The target is the archaeal ParE toxin of the parDE type II toxin-antitoxin system.

Target sequence: MPDERIRKVVFLDKKVEAAYLKLADATSEEQRLHSQLEEAFKELKKSNERGIKIPSKLWPKEYARLGIDNLWKYDMDNGWRLIYTLSGDKIEVMVIILEWFGHKEYAKRFGYKVG

Starting nanobody binder, numbered sequentially along its chain: EVQLVESGGGLVQTGDSLRLSCAASGSIDDTYNVAWFRQAPGKQRELVARVFSANAPEYADFAKVRFTISRDTAKQTVYLQMSSLRPEDTAVYYCAVFEGFSPYWGQGTQVTVSS

The two are predicted to dock like this:
């Protein structure tokens, strides 16, 4: 069911934001990825349960350094995955965009051969 | 390469305010994620506050009402304004600047709050 909290999308930092914006003016394939990310952001702003929570025992060490307590993925077309974390309270939720990967890079980051 | 030096800590009484400063040497700009962490004796280091893109702050529950994080990129400085201090806020406070997922840490500044 939809969450009544106000939801907004923010980026981890300006480098991630710039990488997203740059896709819009790049190759046709990159513009498609931009569109998929834009749709993912719209879906994540609607309510919770649009992505899949990643158990903490499965987190790559890179994310643990941030001091976050939750990690999520959102599956997109062609094996792309968006990685994000949530922060908020009873009235507002921030969806914090960390990075995105194609299938090969996602498997490498998460040690897919182990699991 | 970024080097960070925290200042503004000290011994204060319950209810007092303190402003912590974190001076950065080296070039940082608004492309970096900036944060304050703290570590009390016998406890693990924990997030106090962070600023994501678009100056969107995140706070730990204990800090949400009483603390404010900010930065002045022109001065290469990150601040933590603390008010209504309590004995449980006693800790070493660390400034962190993240290049992606890679933190640069300061040496810390001691805050001690007496009853």
């Amino acid at each position: 069911m939809p969450d009544e909290r106000i939801r907004k999308v923010v980026f981890l930092d300006k480098k991630v934001e710039a990488a997203y914006l740059k896709l819009a003016d790049a190759t046709s394939e990159e513009q498609r990825l931009h569109s998929q990310l834009e749709e993912a952001f719209k879906e994540l702003k609607k309510s919770n349960e649009r992505g899949i929570k990643i158990p903490s025992k499965l987190w790559p060490k890179e994310y643990a350094r941030l001091g976050i307590d939750n990690l999520w993925k959102y599956d997109m077309d062609n094996g792309w995955r968006l990685i994000y974390t949530l922060s908020g309270d009873k009235i507002e939720v921030m969806v914090i965009i960390l990075e995105w990967f194609g299938h090969k890079e996602y498997a490498k980051r998460f040690g897919y051969k182990v699991g | 390469e970024v080097q960070l030096v925290e200042s503004g800590g000290g011994l204060v009484q319950t209810g007092d305010s303190l402003r912590l400063s974190c001076a950065a040497s080296g070039s940082i700009d608004d492309t970096y994620n900036v944060a304050w962490f703290r570590q009390a004796p016998g406890k693990q280091r924990e997030l106090v506050a962070r600023v994501f893109s678009a100056n969107a702050p995140e706070y730990a529950d204990f800090a949400k009402v009483r603390f404010t994080i900010s930065r002045d990129t022109a001065k290469q400085t990150v601040y933590l304004q603390m008010s209504s201090l309590r004995p449980e806020d006693t800790a070493v406070y660390y400034c962190a600047v993240f290049e992606g997922f890679s933190p640069y840490w300061g040496q810390g500044t001691q805050v001690t709050v007496s009853s």

The structures and binding effects here are model predictions, and experiments might show something different.

## Round 1: Asn33, Ser53, Phe101

Problem: The binder gets leucine in place of Asn33 (CDR1), glycine in place of Ser53 (CDR2) and threonine in place of Phe101 (CDR3). Asn33 and Ser53 hydrogen-bond to the target's backbone at Leu12 and Phe11, respectively. Phe101 nestles among the target's Leu12, Glu62, Tyr63, Leu66, Leu98 and Glu99. How would you describe the impact on binding?

Solution: Strongly negative, the prediction says, with no reliable bound structure. Losing polar side chains and a large ring together could explain it, though no single swap can be blamed.

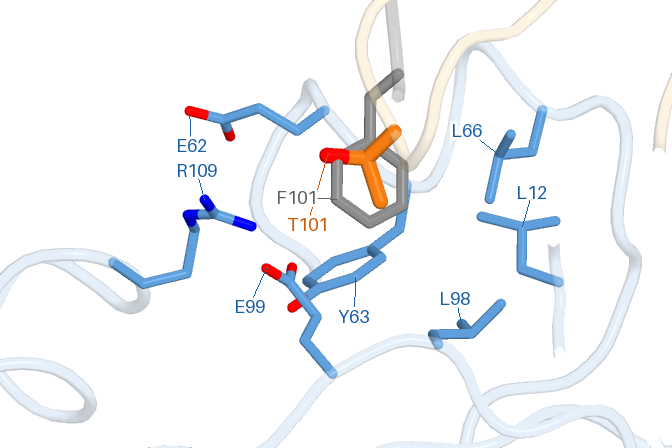
Threonine in place of Phe101 near target Leu12, Tyr63 and Leu66, with the old side chain gray, the new one orange and target residues blue. Each close-up shows one of several predicted models, with close polar atoms joined by dashes; the text counts only contacts that most of the models share.

## Round 2: Asn33, Arg50, Gly100

Problem: Take leucine in place of Asn33, valine in place of Arg50 (CDR2) and proline in place of Gly100 (CDR3). Asn33 and Arg50 hydrogen-bond to the target's backbone at Leu12 and Leu66, while Gly100 grazes target Leu12, Asp13 and Leu66. Could you tell me whether affinity improves?

Solution: No, predicted affinity drops sharply, and the binder's placement becomes uncertain. Leucine and valine side chains cannot make those hydrogen bonds, and proline may strain the loop.

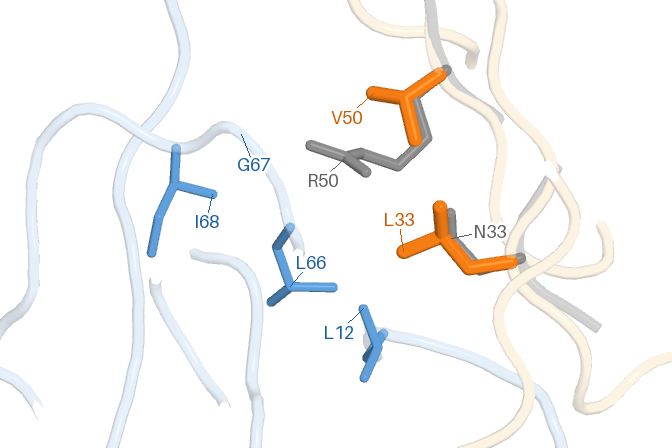
Valine in place of Arg50 and leucine in place of Asn33, overlaid on the earlier pose near target Leu12 and Leu66.

## Round 3: Thr31, Ser53, Phe101

Problem: This round has arginine in place of Thr31 (CDR1), leucine in place of Ser53 and tyrosine in place of Phe101. Thr31 rests against target Lys14 and Lys15, Ser53 bonds to target Phe11, and Phe101 fills the pocket around target Leu66. How would you characterise the outcome?

Solution: Badly impaired binding is predicted, without a dependable pose. Arginine may be repelled by the lysines, but the other swaps could matter as much.

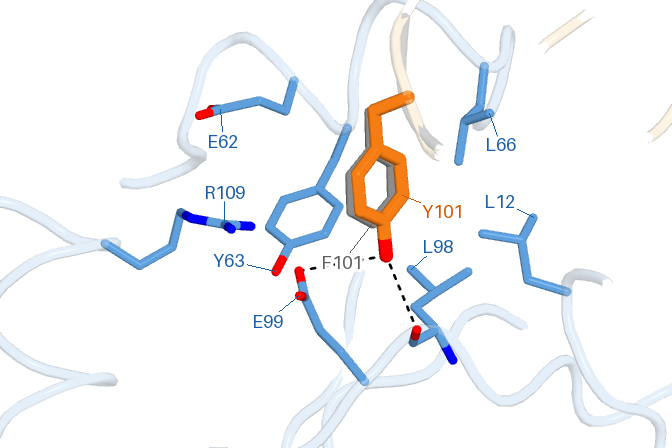
Tyrosine in place of Phe101, with target Leu12, Tyr63 and Leu98.

## Round 4: Phe101

Problem: What is the impact of tyrosine in place of Phe101 on its own? The original ring touches the target's Leu12, Leu66, Leu98 and their neighbours.

Solution: Negative, most likely: the model favors it less and cannot place it confidently. Tyrosine adds only a hydroxyl, so this leucine-lined pocket seems to prefer a nonpolar ring.

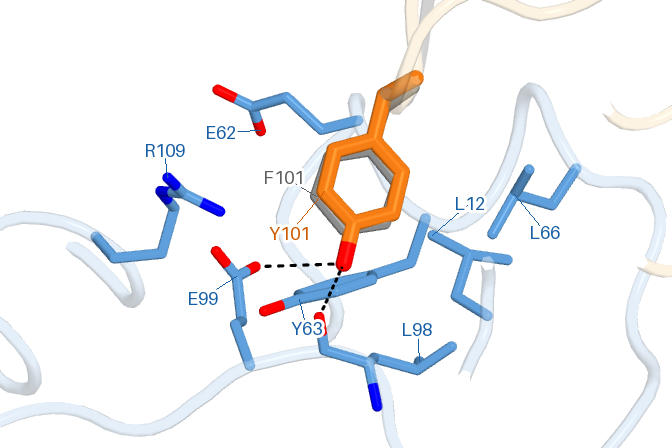
Tyrosine in place of Phe101, among target Glu62, Leu66 and Glu99.

## Round 5: Arg50, Phe52, Phe98

Problem: Consider serine in place of Arg50, serine in place of Phe52 (CDR2) and tryptophan in place of Phe98 (CDR3). On the target, Arg50 holds Leu66, Phe52 covers Leu12, Met94 and Ile96, and Phe98 leans on Arg65 and Leu66. Does affinity improve?

Solution: No, computed affinity falls steeply, and no trustworthy pose emerges. The small serines probably leave a backbone group unpartnered and a greasy patch uncovered. Tryptophan's share is unknown.

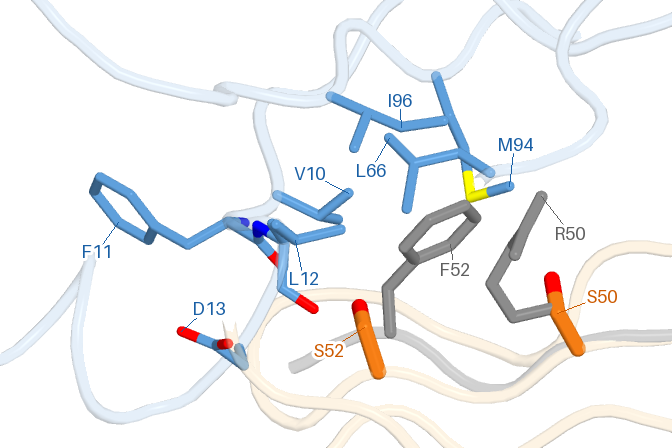
Serines in place of Phe52 and Arg50, overlaid on the earlier pose near target Leu12, Leu66 and Ile96.

## Round 6: Thr31, Phe52, Pro103

Problem: Here we have serine in place of Thr31, leucine in place of Phe52 and glycine in place of Pro103 (CDR3). Thr31 meets the target's Lys14 and Lys15, Phe52 covers its hydrophobic patch, and Pro103 brushes its Arg65. What is the binding outcome?

Solution: Impaired binding, as modelled. Ser31 only skims target Asp13 and Lys14, Leu52 keeps target Leu12 and Ile96 but loses Met94, and Gly103 has no lasting contact. Thinner packing may be responsible, although binder Glu99 now rests against target Lys15.

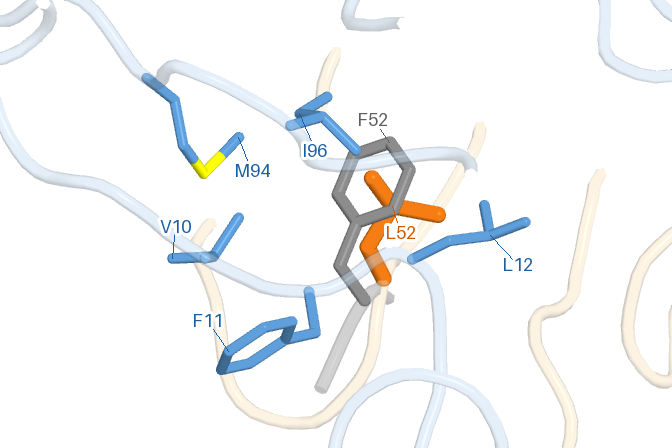
Leucine in place of Phe52, beside target Leu12, Met94 and Ile96.

## Round 7: Gly100

Problem: Gly100 lies in light contact with target Leu12, Asp13 and Leu66. How would you describe the impact of leucine in place of Gly100?

Solution: Very negative, by prediction, with no convincing docked structure. There may be no room for a side chain, or the loop may need a bend that glycine allows. Either would fit the proline variant in round 2.

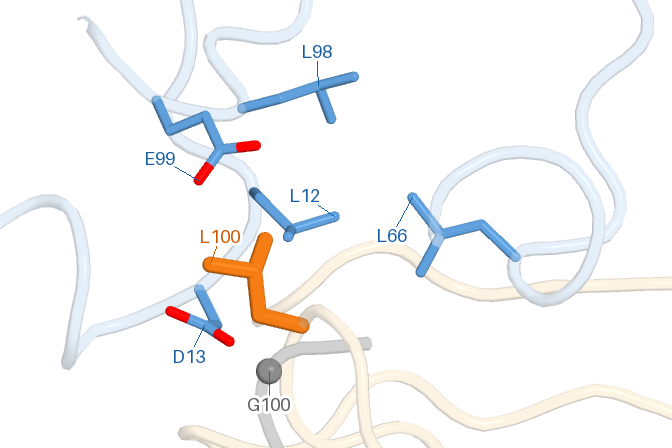
Leucine in place of Gly100, near target Leu12, Asp13 and Leu66.

## Round 8: Thr31, Phe52, Glu99

Problem: Take serine in place of Thr31, leucine in place of Phe52 and arginine in place of Glu99 (CDR3). Thr31 touches target Lys14 and Lys15, Phe52 covers the hydrophobic patch, and binder Glu99 forms a salt bridge with target Lys15. Could you say whether affinity improves?

Solution: No, expected affinity drops. On the target, Ser31 retains Lys14, Leu52 retains only Ile96, and Arg99 just grazes Asp13. Binder Phe98 also loses target Arg65. Reduced packing and a positive charge replacing the lysine's partner are plausible causes.

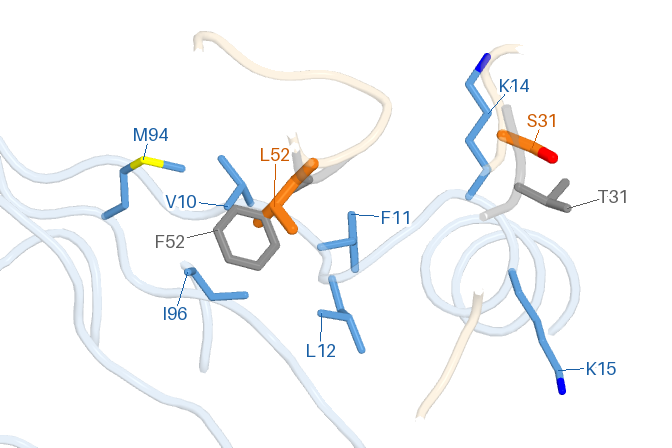
Leucine in place of Phe52 and serine in place of Thr31, with target Lys14, Lys15 and Ile96.

## Round 9: Pro57

Problem: Pro57, in CDR2, makes only glancing contact with target Met94. How would you characterise the outcome of leucine in place of Pro57?

Solution: Greatly improved binding is predicted, making this the best design so far. Leu57 hardly touches Met94 either, so its own contacts don't explain the gain. In the binder's framework, however, Phe37 now reaches target Leu66 and Leu47 reaches target Gly67. Removing the rigid proline may let the binder settle differently.

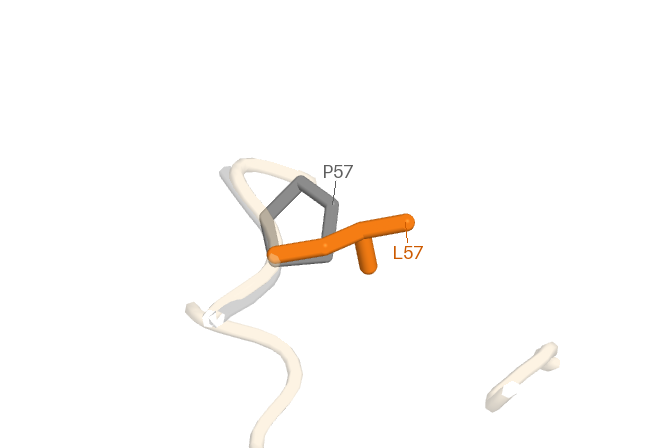
Leucine in place of Pro57, with no target residue near enough to draw.

## Round 10: Asp29, Phe101, Pro103

Problem: The Leu57 design gets glutamine in place of Asp29 (CDR1), tyrosine in place of Phe101 and tryptophan in place of Pro103. Asp29 has no stable target contact, Phe101 occupies its pocket, and Pro103 brushes target Arg65. What is the impact?

Solution: Strongly negative, the model suggests. Gln29 stays clear of the target. Tyr101 and Trp103 hydrogen-bond to its backbone at Leu98 and Arg65, respectively, but Tyr101 no longer packs against its leucines. Binder Phe37 and Leu47 lose their hold too. The new bonds apparently cannot repay the lost packing.

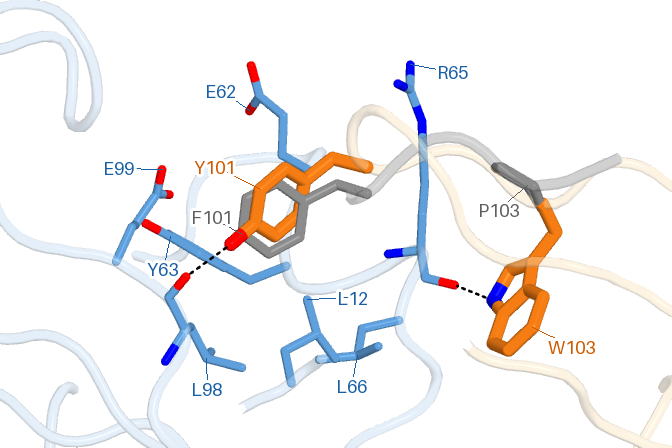
Tyrosine in place of Phe101 and tryptophan in place of Pro103, near target Arg65, Leu66 and Leu98.

## Round 11: Thr31, Phe52, Phe101

Problem: Consider serine in place of Thr31, serine in place of Phe52 and tryptophan in place of Phe101. In the best design so far, Thr31 skims target Asp13 and Lys14, Phe52 covers target Val10, Leu12 and Ile96, and Phe101 fills its pocket. Does affinity improve?

Solution: No, predicted affinity plunges, and the pose is unresolved. Serine is probably too small and polar for the patch, while tryptophan may overfill the pocket.

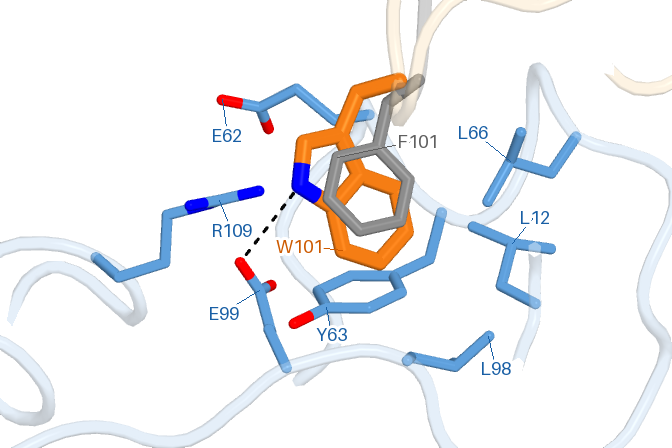
Tryptophan in place of Phe101, among target Leu12, Tyr63 and Leu98.

## Round 12: Asp30, Arg50, Phe52

Problem: This round has serine in place of Asp30 (CDR1), tryptophan in place of Arg50 and tyrosine in place of Phe52. Asp30 forms a salt bridge with target Lys14, Arg50 bonds to the backbone of target Leu66, and Phe52 covers the patch. What is the outcome?

Solution: Severely impaired binding is computed, with no credible pose. Disturbing two polar links while adding a hydroxyl to a greasy surface could account for it.

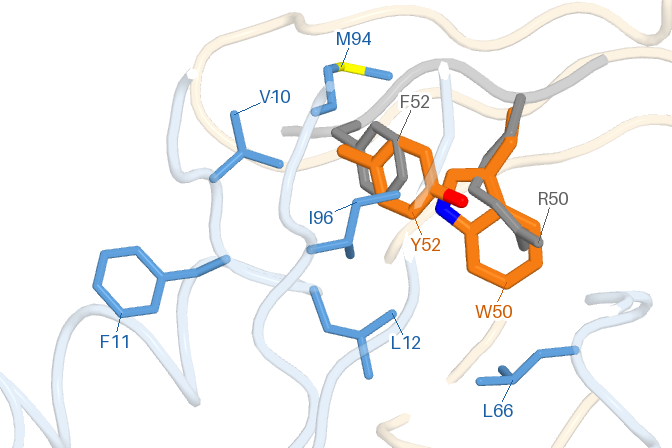
Tyrosine in place of Phe52 and tryptophan in place of Arg50, with target Leu12, Leu66 and Ile96.

## Round 13: Thr31, Phe52, Ala54

Problem: Take serine in place of Thr31, leucine in place of Phe52 and arginine in place of Ala54 (CDR2). Thr31 skims target Asp13 and Lys14, Phe52 covers the patch, and Ala54 has no consistent contact. How would you describe the impact?

Solution: Positive, by prediction, and all three swaps carry forward. Arg54 forms a salt bridge with target Glu17, Leu52 spans target Val10, Leu12, Met94 and Ile96, and Ser31 still touches lightly. Binder Ser53 regains a backbone hydrogen bond with target Phe11. Since Ser31 and Leu52 also appeared in the setbacks of rounds 6 and 8, the salt bridge is a tempting explanation, but Leu57 and the accompanying swaps differ too.

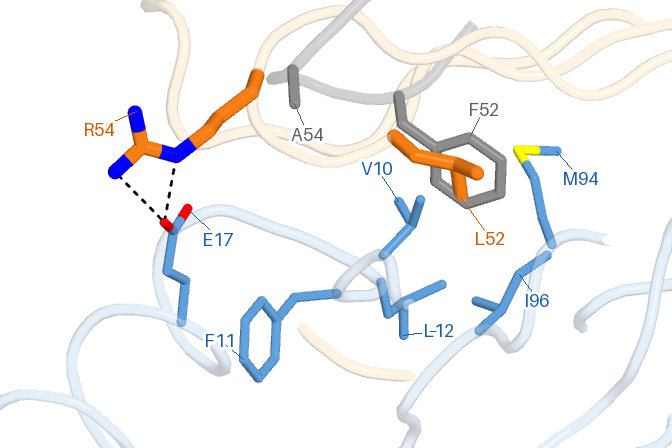
Leucine in place of Phe52 and arginine in place of Ala54, near target Leu12, Glu17 and Ile96.

## Round 14: Ile28, Glu58, Glu99

Problem: The best design so far gets valine in place of Ile28 (CDR1), methionine in place of Glu58 (CDR2) and tyrosine in place of Glu99. Glu58 lies against target Ser87, Met94 and Ile96, while the other two have no persistent contact in this design. Could you tell me whether affinity improves?

Solution: Yes, predicted affinity improves, and these swaps are kept. Met58 rests on target Ser87 and Ile96, Tyr99 meets target Lys15, and Val28 stays away. Binder Asp30 gains a backbone hydrogen bond with target Lys14, and binder Asn33 engages target Leu12 and Asp13. Methionine may suit this largely nonpolar surface better than glutamate, though the credit cannot be divided.

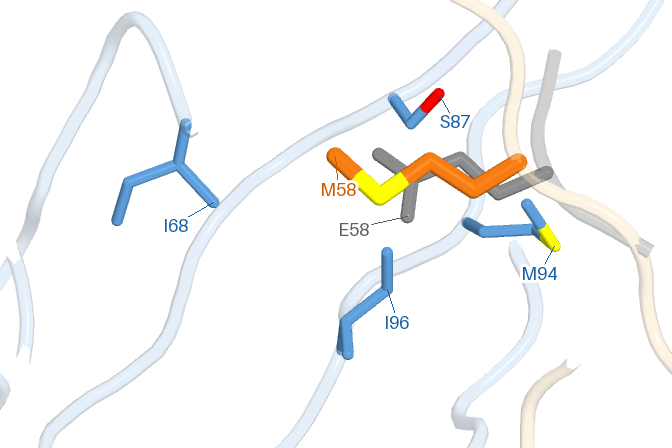
Methionine in place of Glu58, beside target Ser87, Met94 and Ile96.

## Round 15: Arg50, Phe101, Pro103

Problem: Consider valine in place of Arg50, tyrosine in place of Phe101 and serine in place of Pro103. Arg50 bonds to target Leu66, Phe101 fills its pocket and bonds through its backbone to target Arg65, and Pro103 rests on that arginine. How would you characterise the outcome?

Solution: Heavily impaired binding is expected, and the model finds no secure placement. Tyrosine was already unfavorable alone, and losing Arg50's hydrogen bond may add to the cost.

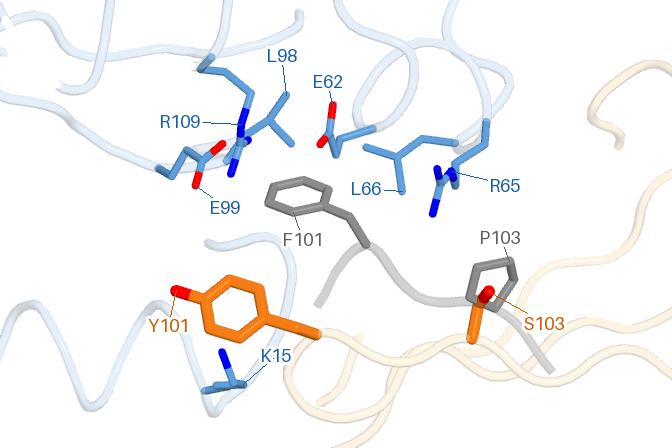
Tyrosine in place of Phe101 and serine in place of Pro103, overlaid on the earlier pose near target Arg65, Leu66 and Leu98.

## Round 16: Leu52, Ser53, Met58

Problem: Here we have isoleucine in place of Leu52, valine in place of Ser53 and histidine in place of Met58. On the target, Leu52 spans the patch, Ser53 hydrogen-bonds to Glu17 and the backbone of Phe11 and Leu12, and Met58 touches Ser87 and Ile96. What is the impact?

Solution: Strongly negative, as modelled. Ile52 loses target Val10, Val53 still touches target Phe11 and Asp13 but makes no hydrogen bonds, and His58 keeps methionine's contacts. Binder Asp30 and Asn33 lose their recent gains. Side chains that branch close to the backbone may prevent the close approach this hydrogen-bond network needs.

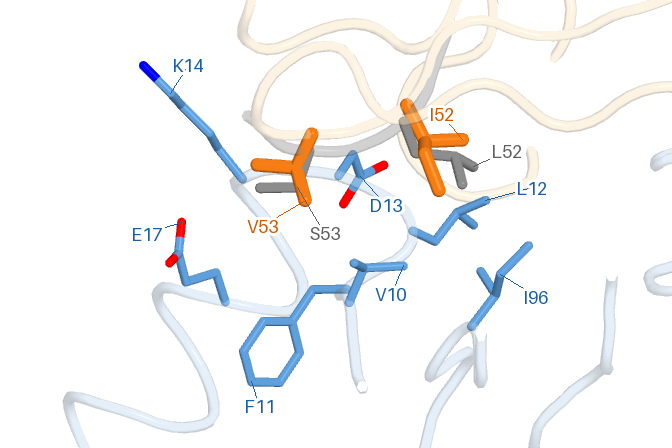
Valine in place of Ser53 and isoleucine in place of Leu52, near target Val10, Phe11 and Glu17.

## What this target wants

The best design overall comes from round 14. It carries Val28, Ser31, Leu52, Arg54, Leu57, Met58 and Tyr99, and is predicted to bind far better than the start, with a confidently modelled interface.

Final sequence: EVQLVESGGGLVQTGDSLRLSCAASGSVDDSYNVAWFRQAPGKQRELVARVLSRNALMYADFAKVRFTISRDTAKQTVYLQMSSLRPEDTAVYYCAVFYGFSPYWGQGTQVTVSS

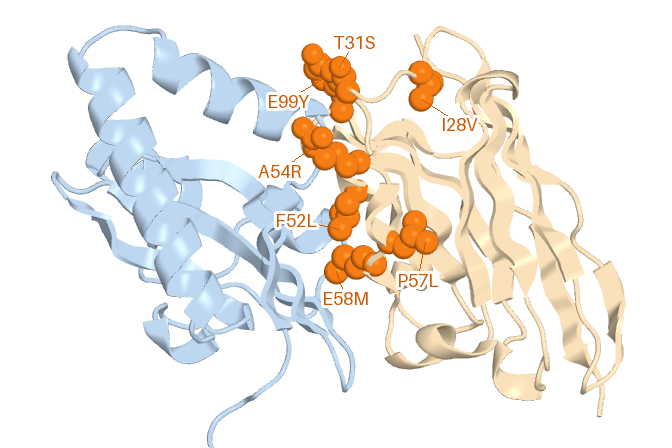
The whole final complex, with the target pale blue, the binder pale orange and side chains that differ from the start as orange spheres.

The predictions favor nonpolar side chains at two sites: binder Phe101 in the pocket lined by target Leu12, Leu66 and Leu98, and binder Leu52 and Met58 on the patch around target Ile96. Binder Phe37, Leu47 and Phe98 add packing along target Arg65 to Gly67. Leucine in place of Pro57 gives the clearest single gain, probably indirectly.

Around these, they favor polar partners. Binder Asp30, Asn33 and Ser53 hydrogen-bond along target Phe11 to Lys14, Arg50 holds the backbone of target Leu66, and Arg54 pairs with target Glu17.

Two binder swaps are disfavored on their own: tyrosine in place of Phe101 and leucine in place of Gly100. Replacing Asn33, Arg50 or Ser53, or putting a polar side chain at position 52, also looks best avoided, though that evidence comes only from combined swaps.